A surface that sets basic side chains beside aromatic rings and accessible strand backbone poses a mixed chemical problem: a binder must accommodate charge, cover nonpolar atoms and satisfy hydrogen bonds within one small area. Here that surface belonged to a PPOX class F420-dependent oxidoreductase, and the binder was a nanobody. All structures and effects on binding were computed, not measured.

Target sequence: MESIPEAFRDLFERETFANFATLMPGGTPQVTPVWIDRDDEGHLLVNTARGRRKTKNVERDPKVGVCVMDPDDPYRYVSVRGEVVEVTEDGAVEHIDELARRYMDVEEYPNHGEEAGPRVIVRIRPDRVVTSGE

Starting nanobody: QVQLQESGGGLVQPGGSLRLSCAASGFTLGNYYMSWVRQAPGEGREWVSSILWSDGNTWYADSVKGRFTIARDNVKNTLYLLMDSLKSDDTAVYYCAKSDPDELDLEGAYWGQGTQVTVSS

Here is the predicted structure of the unmutated complex.
Amino acid sequence: MESIPEAFRDLFERETFANFATLMPGGTPQVTPVWIDRDDEGHLLVNTARGRRKTKNVERDPKVGVCVMDPDDPYRYVSVRGEVVEVTEDGAVEHIDELARRYMDVEEYPNHGEEAGPRVIVRIRPDRVVTSGE
Amino acid sequence: QVQLQESGGGLVQPGGSLRLSCAASGFTLGNYYMSWVRQAPGEGREWVSSILWSDGNTWYADSVKGRFTIARDNVKNTLYLLMDSLKSDDTAVYYCAKSDPDELDLEGAYWGQGTQVTVSS
């Protein structure tokens, strides 16, 4: 498990969108923008819902990629190759509320109960971390 | 139950105008991105315009800037696309789409059934 360098942790504390790559049946990558977070142990966190394609993909094949690019400097980024180690409903509703405060400037996620399936946290172990810029 | 119903399509000459409507029901509109997406025969789906319903911020594809206007009516729960200066390249089925705030790509959106716009000389 590799760690995100301290100099790049700001990208996970702002409203930075990440590009999240997961594997389709048959191995073709799907890449989508997501809200991104990290835990105190250095895992990356993606909050999603069951029934979404990215969720189905990681439940079948845990290999993932994440790229978090500075929106003010496209040459400054963190690139992660990793593996999903947990997909859990535990704490997922509270977690999307925290993300909604960061990304939408609201007290809680506004659409609870309107998703196709339950909220989940996808916990990703970074296996390789590459940074660019300062 | 979520429902999106597009209407207002039709046959129009180049340079003409149309107003598309998307009546929305079965969900709280406030914090969704609502979008217009079009699909020409044999083509992929092309994003046209979006609005964040809560604050009214709008975005447009370069191909339609200055010609198309996305608008909302909170009273009627209706999304509009006002299309001016129509060209033959605008011929497509136009869909409205509802996206969760945390999922910005169109693949995960809820889609209406579409309305046909034909711009014909």

Numbering is sequential along each chain and follows no antibody scheme. Initially, the binder's CDR3 residues 100 to 105 formed most of the interface, while CDR1 met the target loop around Asn111. Every change was in the binder, and each mutant was built on the current lead, which was replaced only where stated.

## Mutant 1

Tyr32Asp, Asp102Leu and Glu107Asp were combined. Tyr32 had touched target Asn111 and hydrogen-bonded to Glu114. Asp102 had formed salt bridges with target Arg52 and Arg119 and contacted Trp35 and Tyr109, while Glu107 had only grazed target Gln30.

The predicted binding outlook was negative relative to the starting design. No reliable pose emerged. Leucine may have offered too little packing to repay the lost salt bridges, although the other changes could also have been responsible.

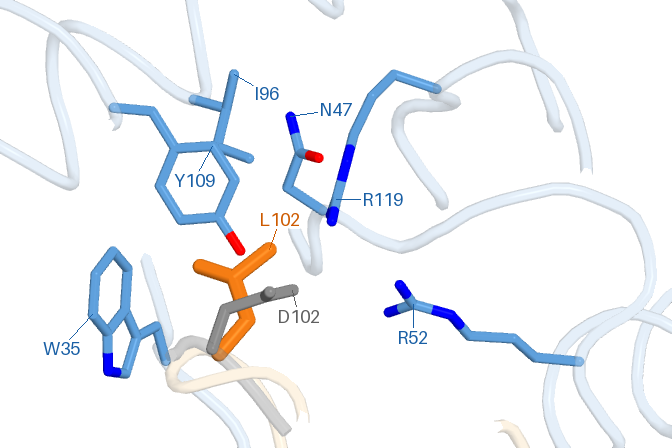
Asp102Leu near target Trp35, Arg52 and Arg119, with the old side chain gray, the new one orange and target residues blue. These views use one predicted model apiece and draw its polar contacts as dashes; the text follows the consensus of the predictions, so the two can differ.

## Mutant 2

Pro101Glu and Glu103Ile altered CDR3. Pro101 had rested against target Met104 and Tyr109, and Glu103 had paired with target Arg52 and Lys54.

According to the prediction, this mutant bound far worse than the current lead. It could not be placed with confidence. Putting charge on a largely nonpolar patch while removing it from a basic one plausibly mismatched both.

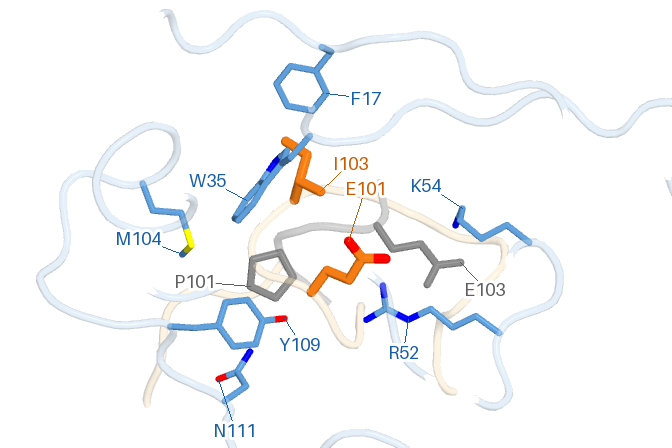
Pro101Glu and Glu103Ile, laid onto the earlier design's pose, with target Arg52, Lys54, Met104 and Tyr109.

## Mutant 3

Leu104Ile was paired with Gly108Glu. Leu104 had lain against target Phe17 and Pro33, whereas Gly108 had no persistent partner.

Predicted affinity rose above that of the current lead, and both changes were carried forward. Ile104 kept target Phe17 and formed a main-chain hydrogen bond with Pro33. Glu108 lay along target Arg53 and bonded to its backbone. Binder Trp53 also reached target Met104, and the backbone of binder Pro101 bonded to target Trp35. Better anchoring of CDR3 was a likely cause, though neither change was tested alone.

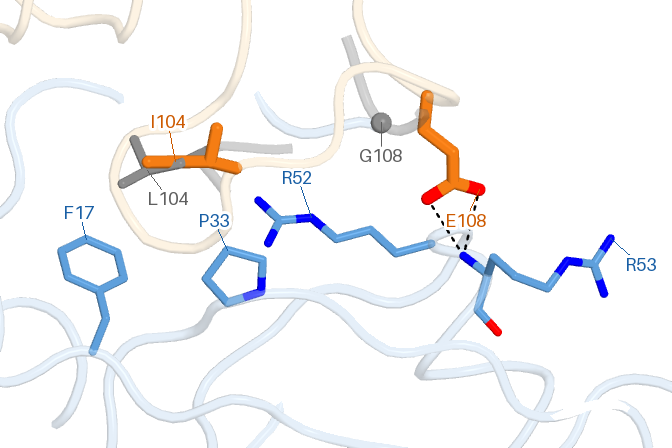
Leu104Ile and Gly108Glu with target Phe17, Pro33, Arg52 and Arg53.

## Mutant 4

Pro101Phe and Asp105Leu introduced larger nonpolar groups. Pro101 had contacted target Trp35, Met104 and Tyr109, and Asp105 had touched target Thr32 and paired with Lys54.

With these changes, the modelled binder appeared to bind much less tightly than the current lead. The pose shifted: Phe101 spread onto target Pro110 and Asn111, Leu105 found no steady partner, and binder positions 101 and 102 lost their backbone bonds to target Trp35. The ring may have displaced the loop just as an acidic anchor was removed.

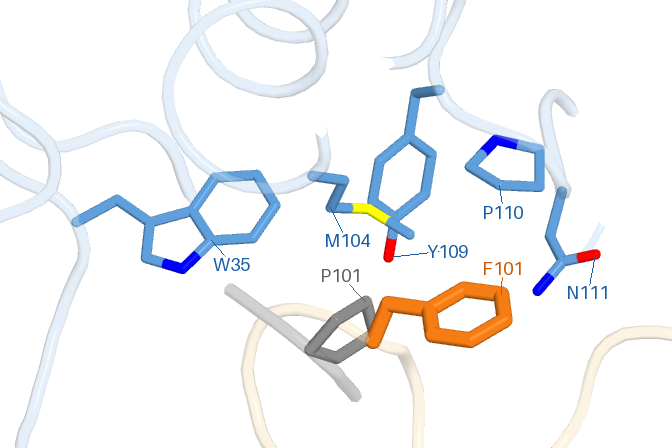
Pro101Phe among target Trp35, Met104, Tyr109, Pro110 and Asn111.

## Mutant 5

Trp53Tyr, in CDR2, accompanied Glu103Asp. Trp53 had touched target Met104, while Glu103 had bonded to target Thr48 and paired with Arg52 and Lys54.

Against the current lead, predicted binding was far stronger, and both changes were kept. Tyr53 retained target Met104 and added packing and a hydrogen bond with Trp35. Asp103 preserved both salt bridges, giving up target Thr48 but meeting Val34. The phenol probably supplied a well-placed polar group, and the shorter acid may have fitted closer to the strand.

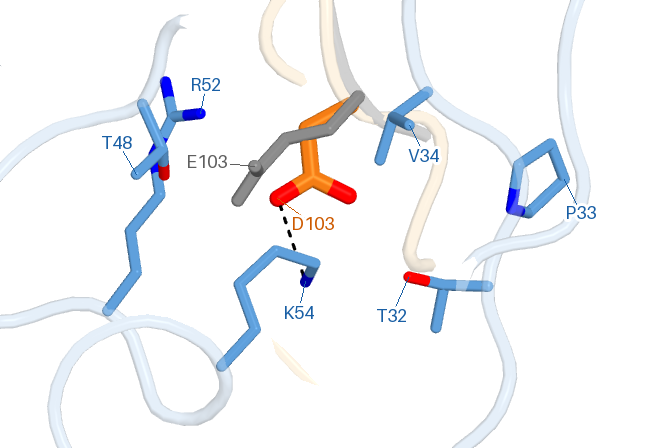
Glu103Asp with target Val34, Thr48, Arg52 and Lys54.

## Mutant 6

Asn31Ser, Tyr32Phe and Glu108Arg came together. Asn31 had touched target Pro110 and made a backbone hydrogen bond to Asn111. Tyr32 had bonded to target Glu114, and Glu108 to the backbone of target Arg53.

The computed outlook for binding was strongly negative beside the current lead. All three hydrogen bonds disappeared, although Ser31 and Phe32 kept their packing. Arg108 sat against target Arg52, so charge repulsion probably compounded those losses.

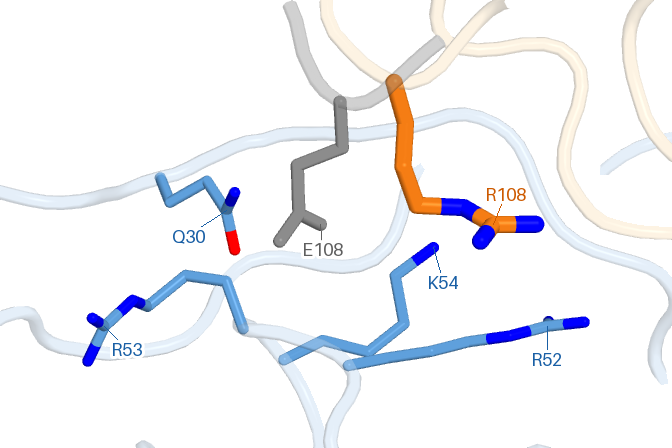
Glu108Arg with target Gln30, Arg52, Arg53 and Lys54.

## Mutant 7

Tyr53Phe was joined by two reversions, Asp103Glu and Ile104Leu. Tyr53 had hydrogen-bonded to target Trp35, Asp103 had packed against target Val34 and Lys54, and Ile104 had bonded to the backbone of target Pro33.

The prediction had this mutant binding far worse than the current lead. Phe53 left target Trp35, Leu104 lost the main-chain bond, and Glu103 lost target Val34 while keeping both salt bridges. Matching charges thus seemed insufficient without a close fit to the strand.

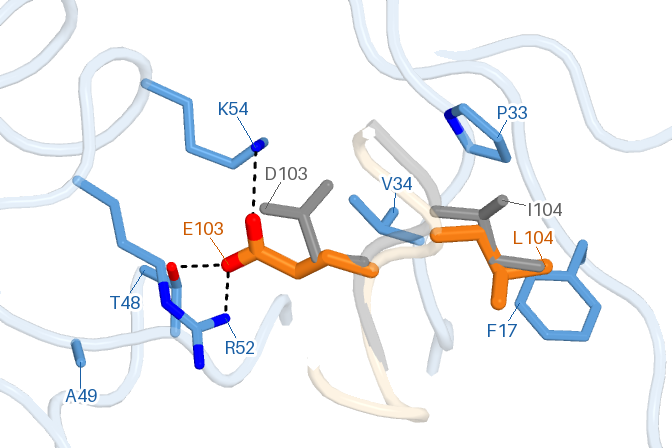
Asp103Glu and Ile104Leu with target Phe17, Pro33, Val34, Arg52 and Lys54.

## Mutant 8

Asn31Asp and Tyr33Val modified CDR1. Asn31 had engaged target Pro110 and Asn111, while Tyr33 had made no lasting contact.

Expected affinity sank below that of the current lead. Asp31 stayed on target Pro110 but lost the bond to Asn111, and Val33 remained unengaged. Binder Asp100 also stopped packing against target Arg52. Position 31 was the likelier cause, being the only changed site in steady contact.

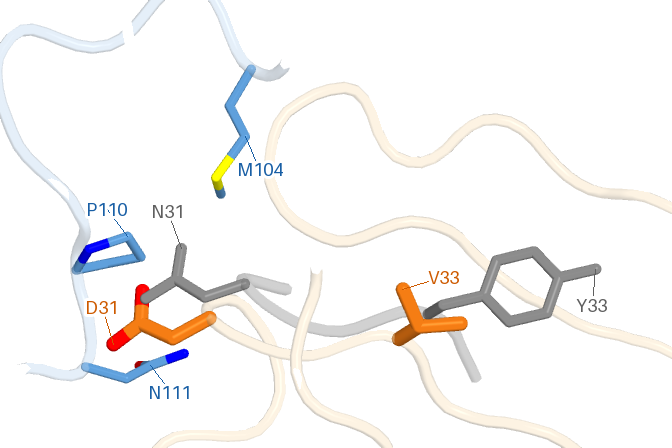
Asn31Asp and Tyr33Val with target Met104, Pro110 and Asn111.

## Mutant 9

Asn31Asp was next combined with Thr28Asn. Unlike Asn31, which met target Pro110 and Asn111, Thr28 had no regular partner.

With this pair, the binder appeared in the model to hold less tightly than the current lead. Asn28 added no contact, and Asp31 kept only target Pro110. Binder Tyr32 switched its hydrogen bond from target Glu114 to Asn111, suggesting that CDR1 had settled less favorably.

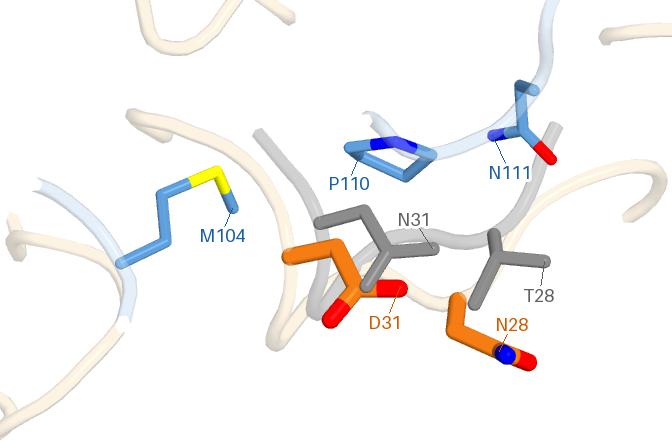
Asn31Asp and Thr28Asn with target Met104, Pro110 and Asn111.

## Mutant 10

Gly30Arg placed a positive charge beside Asn31Asp. Gly30 had made no steady contact, whereas Asn31 had bonded to target Asn111.

Compared with the current lead, computed binding was weaker. Arg30 found no partner, and Asp31 again lacked that bond. Hydrogen bonds from binder Tyr32 to target Glu114 and binder Ile104 to target Pro33 also vanished. A neighboring base apparently could not offset the acid.

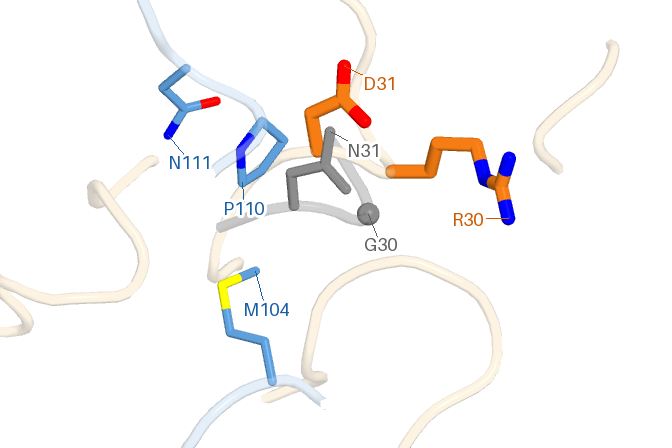
Asn31Asp and Gly30Arg with target Met104, Pro110 and Asn111.

## Mutant 11

Tyr53Leu, Asp103Gly and Asp105Glu were introduced. Tyr53 had covered target Trp35 and Met104, Asp103 had bridged target Arg52 and Lys54, and Asp105 had lain by target Thr32 and Lys54.

The predicted binding outlook was sharply negative against the current lead. Leu53 disengaged, Gly103 merely brushed the surface, and binder Ile104 left target Phe17. Glu105 gained hydrogen bonds to target Gln30 and the Lys54 backbone, but these seemingly could not replace an aromatic contact and two salt bridges.

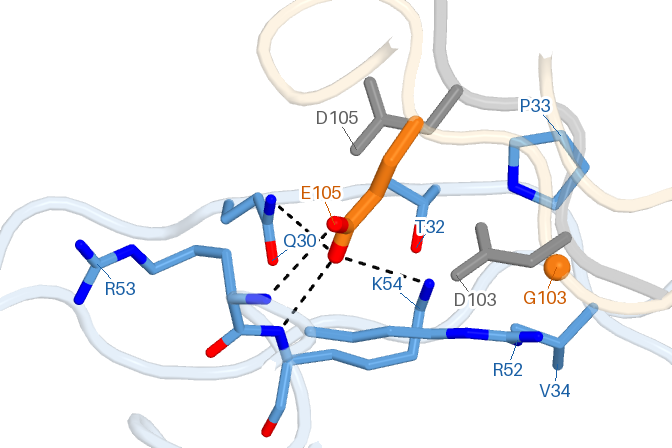
Asp105Glu and Asp103Gly with target Gln30, Thr32, Arg52 and Lys54.

## Mutant 12

This mutant carried Tyr32Glu, Pro101Tyr and Asp103Arg. Tyr32 had bonded to target Glu114, Pro101 had nestled among target Trp35, Met104 and Tyr109, and Asp103 had paired with target Arg52 and Lys54.

According to the prediction, it bound far worse than the current lead. No dependable pose was obtained. In the previous geometry, both new charges would have faced like charges, and tyrosine might have crowded the proline site.

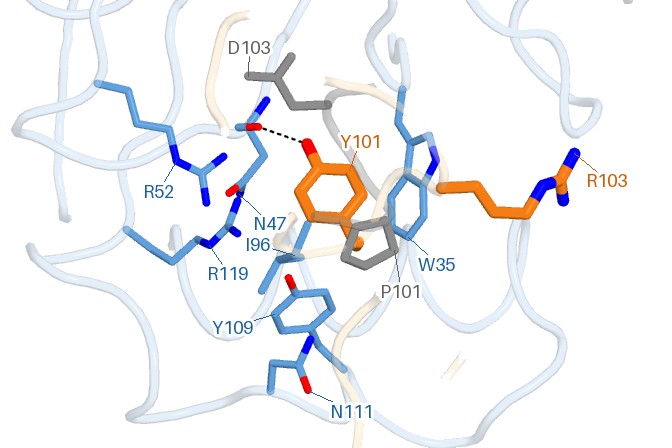
Pro101Tyr and Asp103Arg with target Trp35, Arg52, Tyr109 and Arg119.

## Mutant 13

Tyr53Trp, Asp100Glu and Pro101Phe each enlarged a side chain. Tyr53 and Pro101 had shared target Trp35 and Met104, while Asp100 had paired with target Arg52 near Glu115.

Modelled affinity fell far below that of the current lead. The binder's placement was too uncertain to assign contacts, but two larger rings may have competed for the same patch.

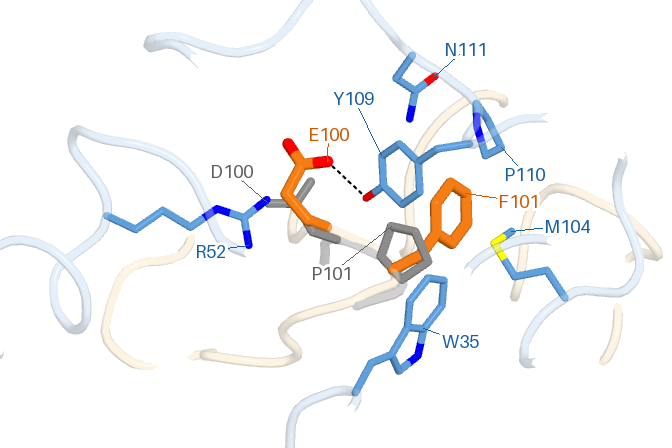
Pro101Phe and Asp100Glu with target Trp35, Arg52, Met104 and Tyr109.

## Mutant 14

Asn31Asp was coupled with Asn57Arg in CDR2. Asn31 had contacted target Pro110 and Asn111, and Asn57 had lacked a stable partner.

With both changes, the binder was predicted to hold less tightly than the current lead. Arg57 only skimmed target Glu15. As in every Asp31 mutant, position 31 lost its bond to target Asn111 and binder Asp100 lost its packing on target Arg52. This recurrence implicated Asn31Asp, although it was never isolated.

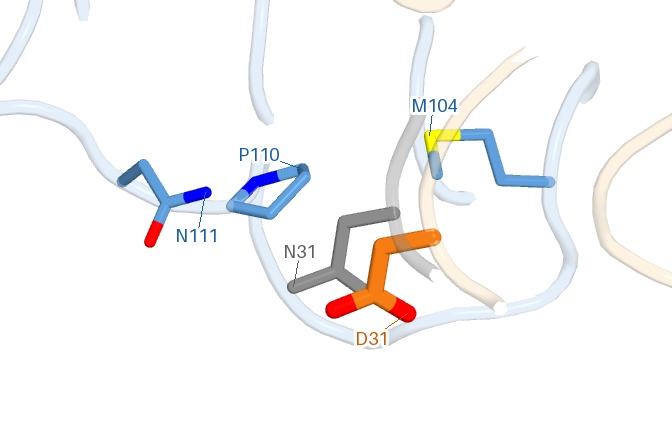
Asn31Asp with target Met104, Pro110 and Asn111.

## Mutant 15

Asn31Arg, Tyr53Ser and Pro101Val were combined. Asn31 had met target Pro110 and Asn111, while Tyr53 and Pro101 had each packed against and hydrogen-bonded to target Trp35.

Set against the current lead, predicted binding was much weaker. Arg31 preserved the CDR1 contacts, but Ser53 lost hold of the target, and Val101 kept the packing without the backbone bond. A poorer grip on target Trp35 was the probable explanation.

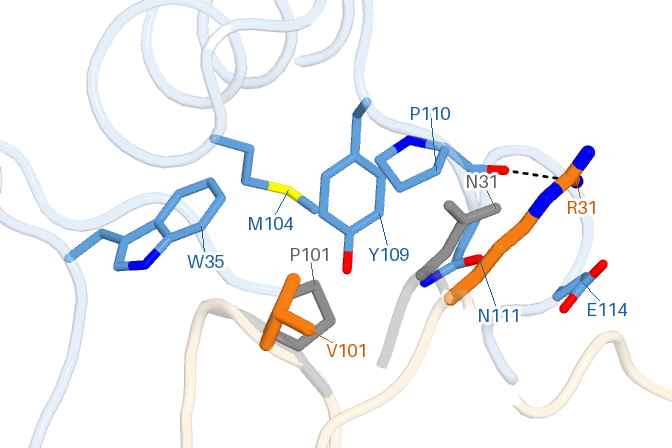
Pro101Val and Asn31Arg with target Trp35, Met104, Tyr109, Pro110 and Asn111.

## Mutant 16

Asn31Tyr, Tyr32Ser and Pro101Trp replaced residues that had hydrogen-bonded to target Asn111, Glu114 and Trp35, respectively.

The modelled binding outlook was strongly negative relative to the current lead. Tyr31 kept only target Pro110, and Ser32 scarcely reached the surface. Trp101 retained target Trp35 but lost Tyr109, while binder Tyr53 and Asp102 lost their hydrogen bonds to target Trp35. The indole may have disturbed its neighbors while CDR1 loosened.

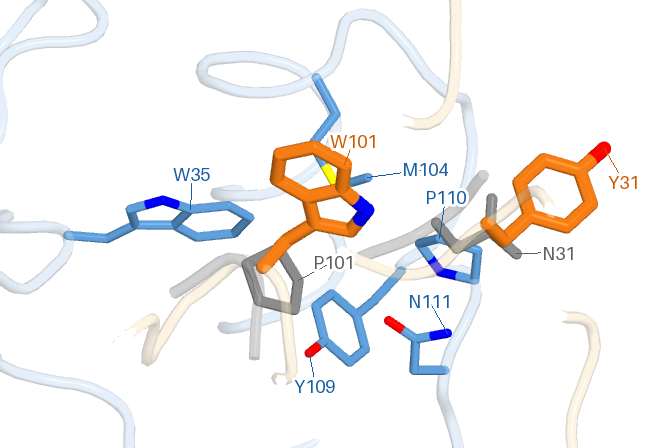
Pro101Trp and Asn31Tyr with target Trp35, Met104, Tyr109 and Pro110.

## Mutant 17

Asp102Trp and Ile104Phe added aromatic rings to CDR3. Asp102 had bonded to the backbone of target Trp35 and paired with Arg52 and Arg119. Ile104 had contacted target Phe17 and Pro33.

By prediction, this mutant bound about as well as the current lead, which was retained. Both main-chain bonds survived, although Phe104 left target Phe17. Trp102 packed against target Trp35, Thr48, Arg52, Ile96, Tyr109 and Arg119 and hydrogen-bonded to Tyr109. This broad contact may have compensated for the lost salt bridges.

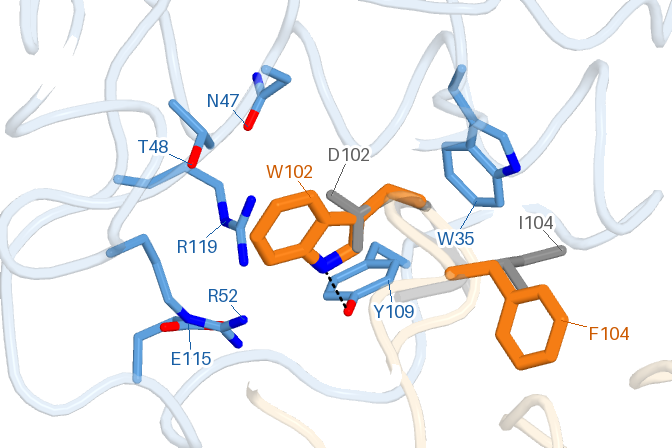
Asp102Trp and Ile104Phe with target Trp35, Thr48, Arg52, Tyr109 and Arg119.

## Mutant 18

Tyr33Val, Ser54Gly and Asp100Ser each reduced a side chain. Tyr33 had no steady contact, Ser54 had bonded to the backbone of target Met104, and Asp100 had formed a salt bridge with target Arg52 close to the acidic Glu115.

Predicted affinity climbed above that of the current lead, and all three changes were adopted. Ser100 hydrogen-bonded to target Arg52, while Val33 and Gly54 had no lasting partners. Binder Tyr53 gained target Phe17, and binder Glu108 gained target Arg52. Serine may have relieved repulsion from target Glu115, but the individual contributions were unresolved.

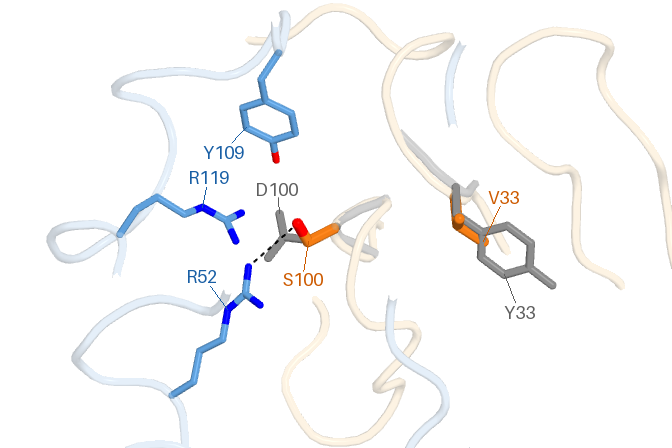
Asp100Ser and Tyr33Val with target Arg52, Tyr109 and Arg119.

## Resulting design and site preferences

Mutant 18 was the best design overall and was predicted to bind far better than the starting nanobody. It carried Tyr33Val, Trp53Tyr, Ser54Gly, Asp100Ser, Glu103Asp, Leu104Ile and Gly108Glu.

Final sequence: QVQLQESGGGLVQPGGSLRLSCAASGFTLGNYVMSWVRQAPGEGREWVSSILYGDGNTWYADSVKGRFTIARDNVKNTLYLLMDSLKSDDTAVYYCAKSSPDDIDLEEAYWGQGTQVTVSS

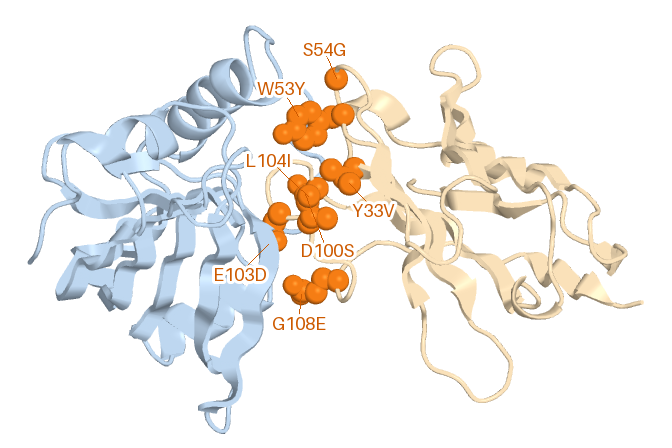
The whole final complex, with the target pale blue, the binder pale orange and side chains differing from the start as orange spheres.

The predictions favored a CDR3 held by backbone hydrogen bonds to target Pro33 and Trp35. This arrangement went with compact proline at binder position 101, isoleucine at 104, and a CDR2 tyrosine at 53 that both covered and hydrogen-bonded to target Trp35.

Acids were favored selectively: Asp103 between target Arg52 and Lys54, Asp105 by target Thr32, and Glu108 along target Arg53. Binder position 100, near target Glu115, accepted a small neutral serine. Asp102 paired with target Arg52 and Arg119, although a mutant with broadly packed tryptophan there fared similarly. In CDR1, the preferred residues were Asn31 and Tyr32, bonded to target Asn111 and Glu114.

Because changes always came in groups, these preferences remained inferences. The predictions disfavored binders with bulky rings or charge at 101, arginine at 103 or 108, aspartate at 31, or no tyrosine at 32 or 53. Above all, they favored keeping the hydrogen bonds around target Trp35 intact.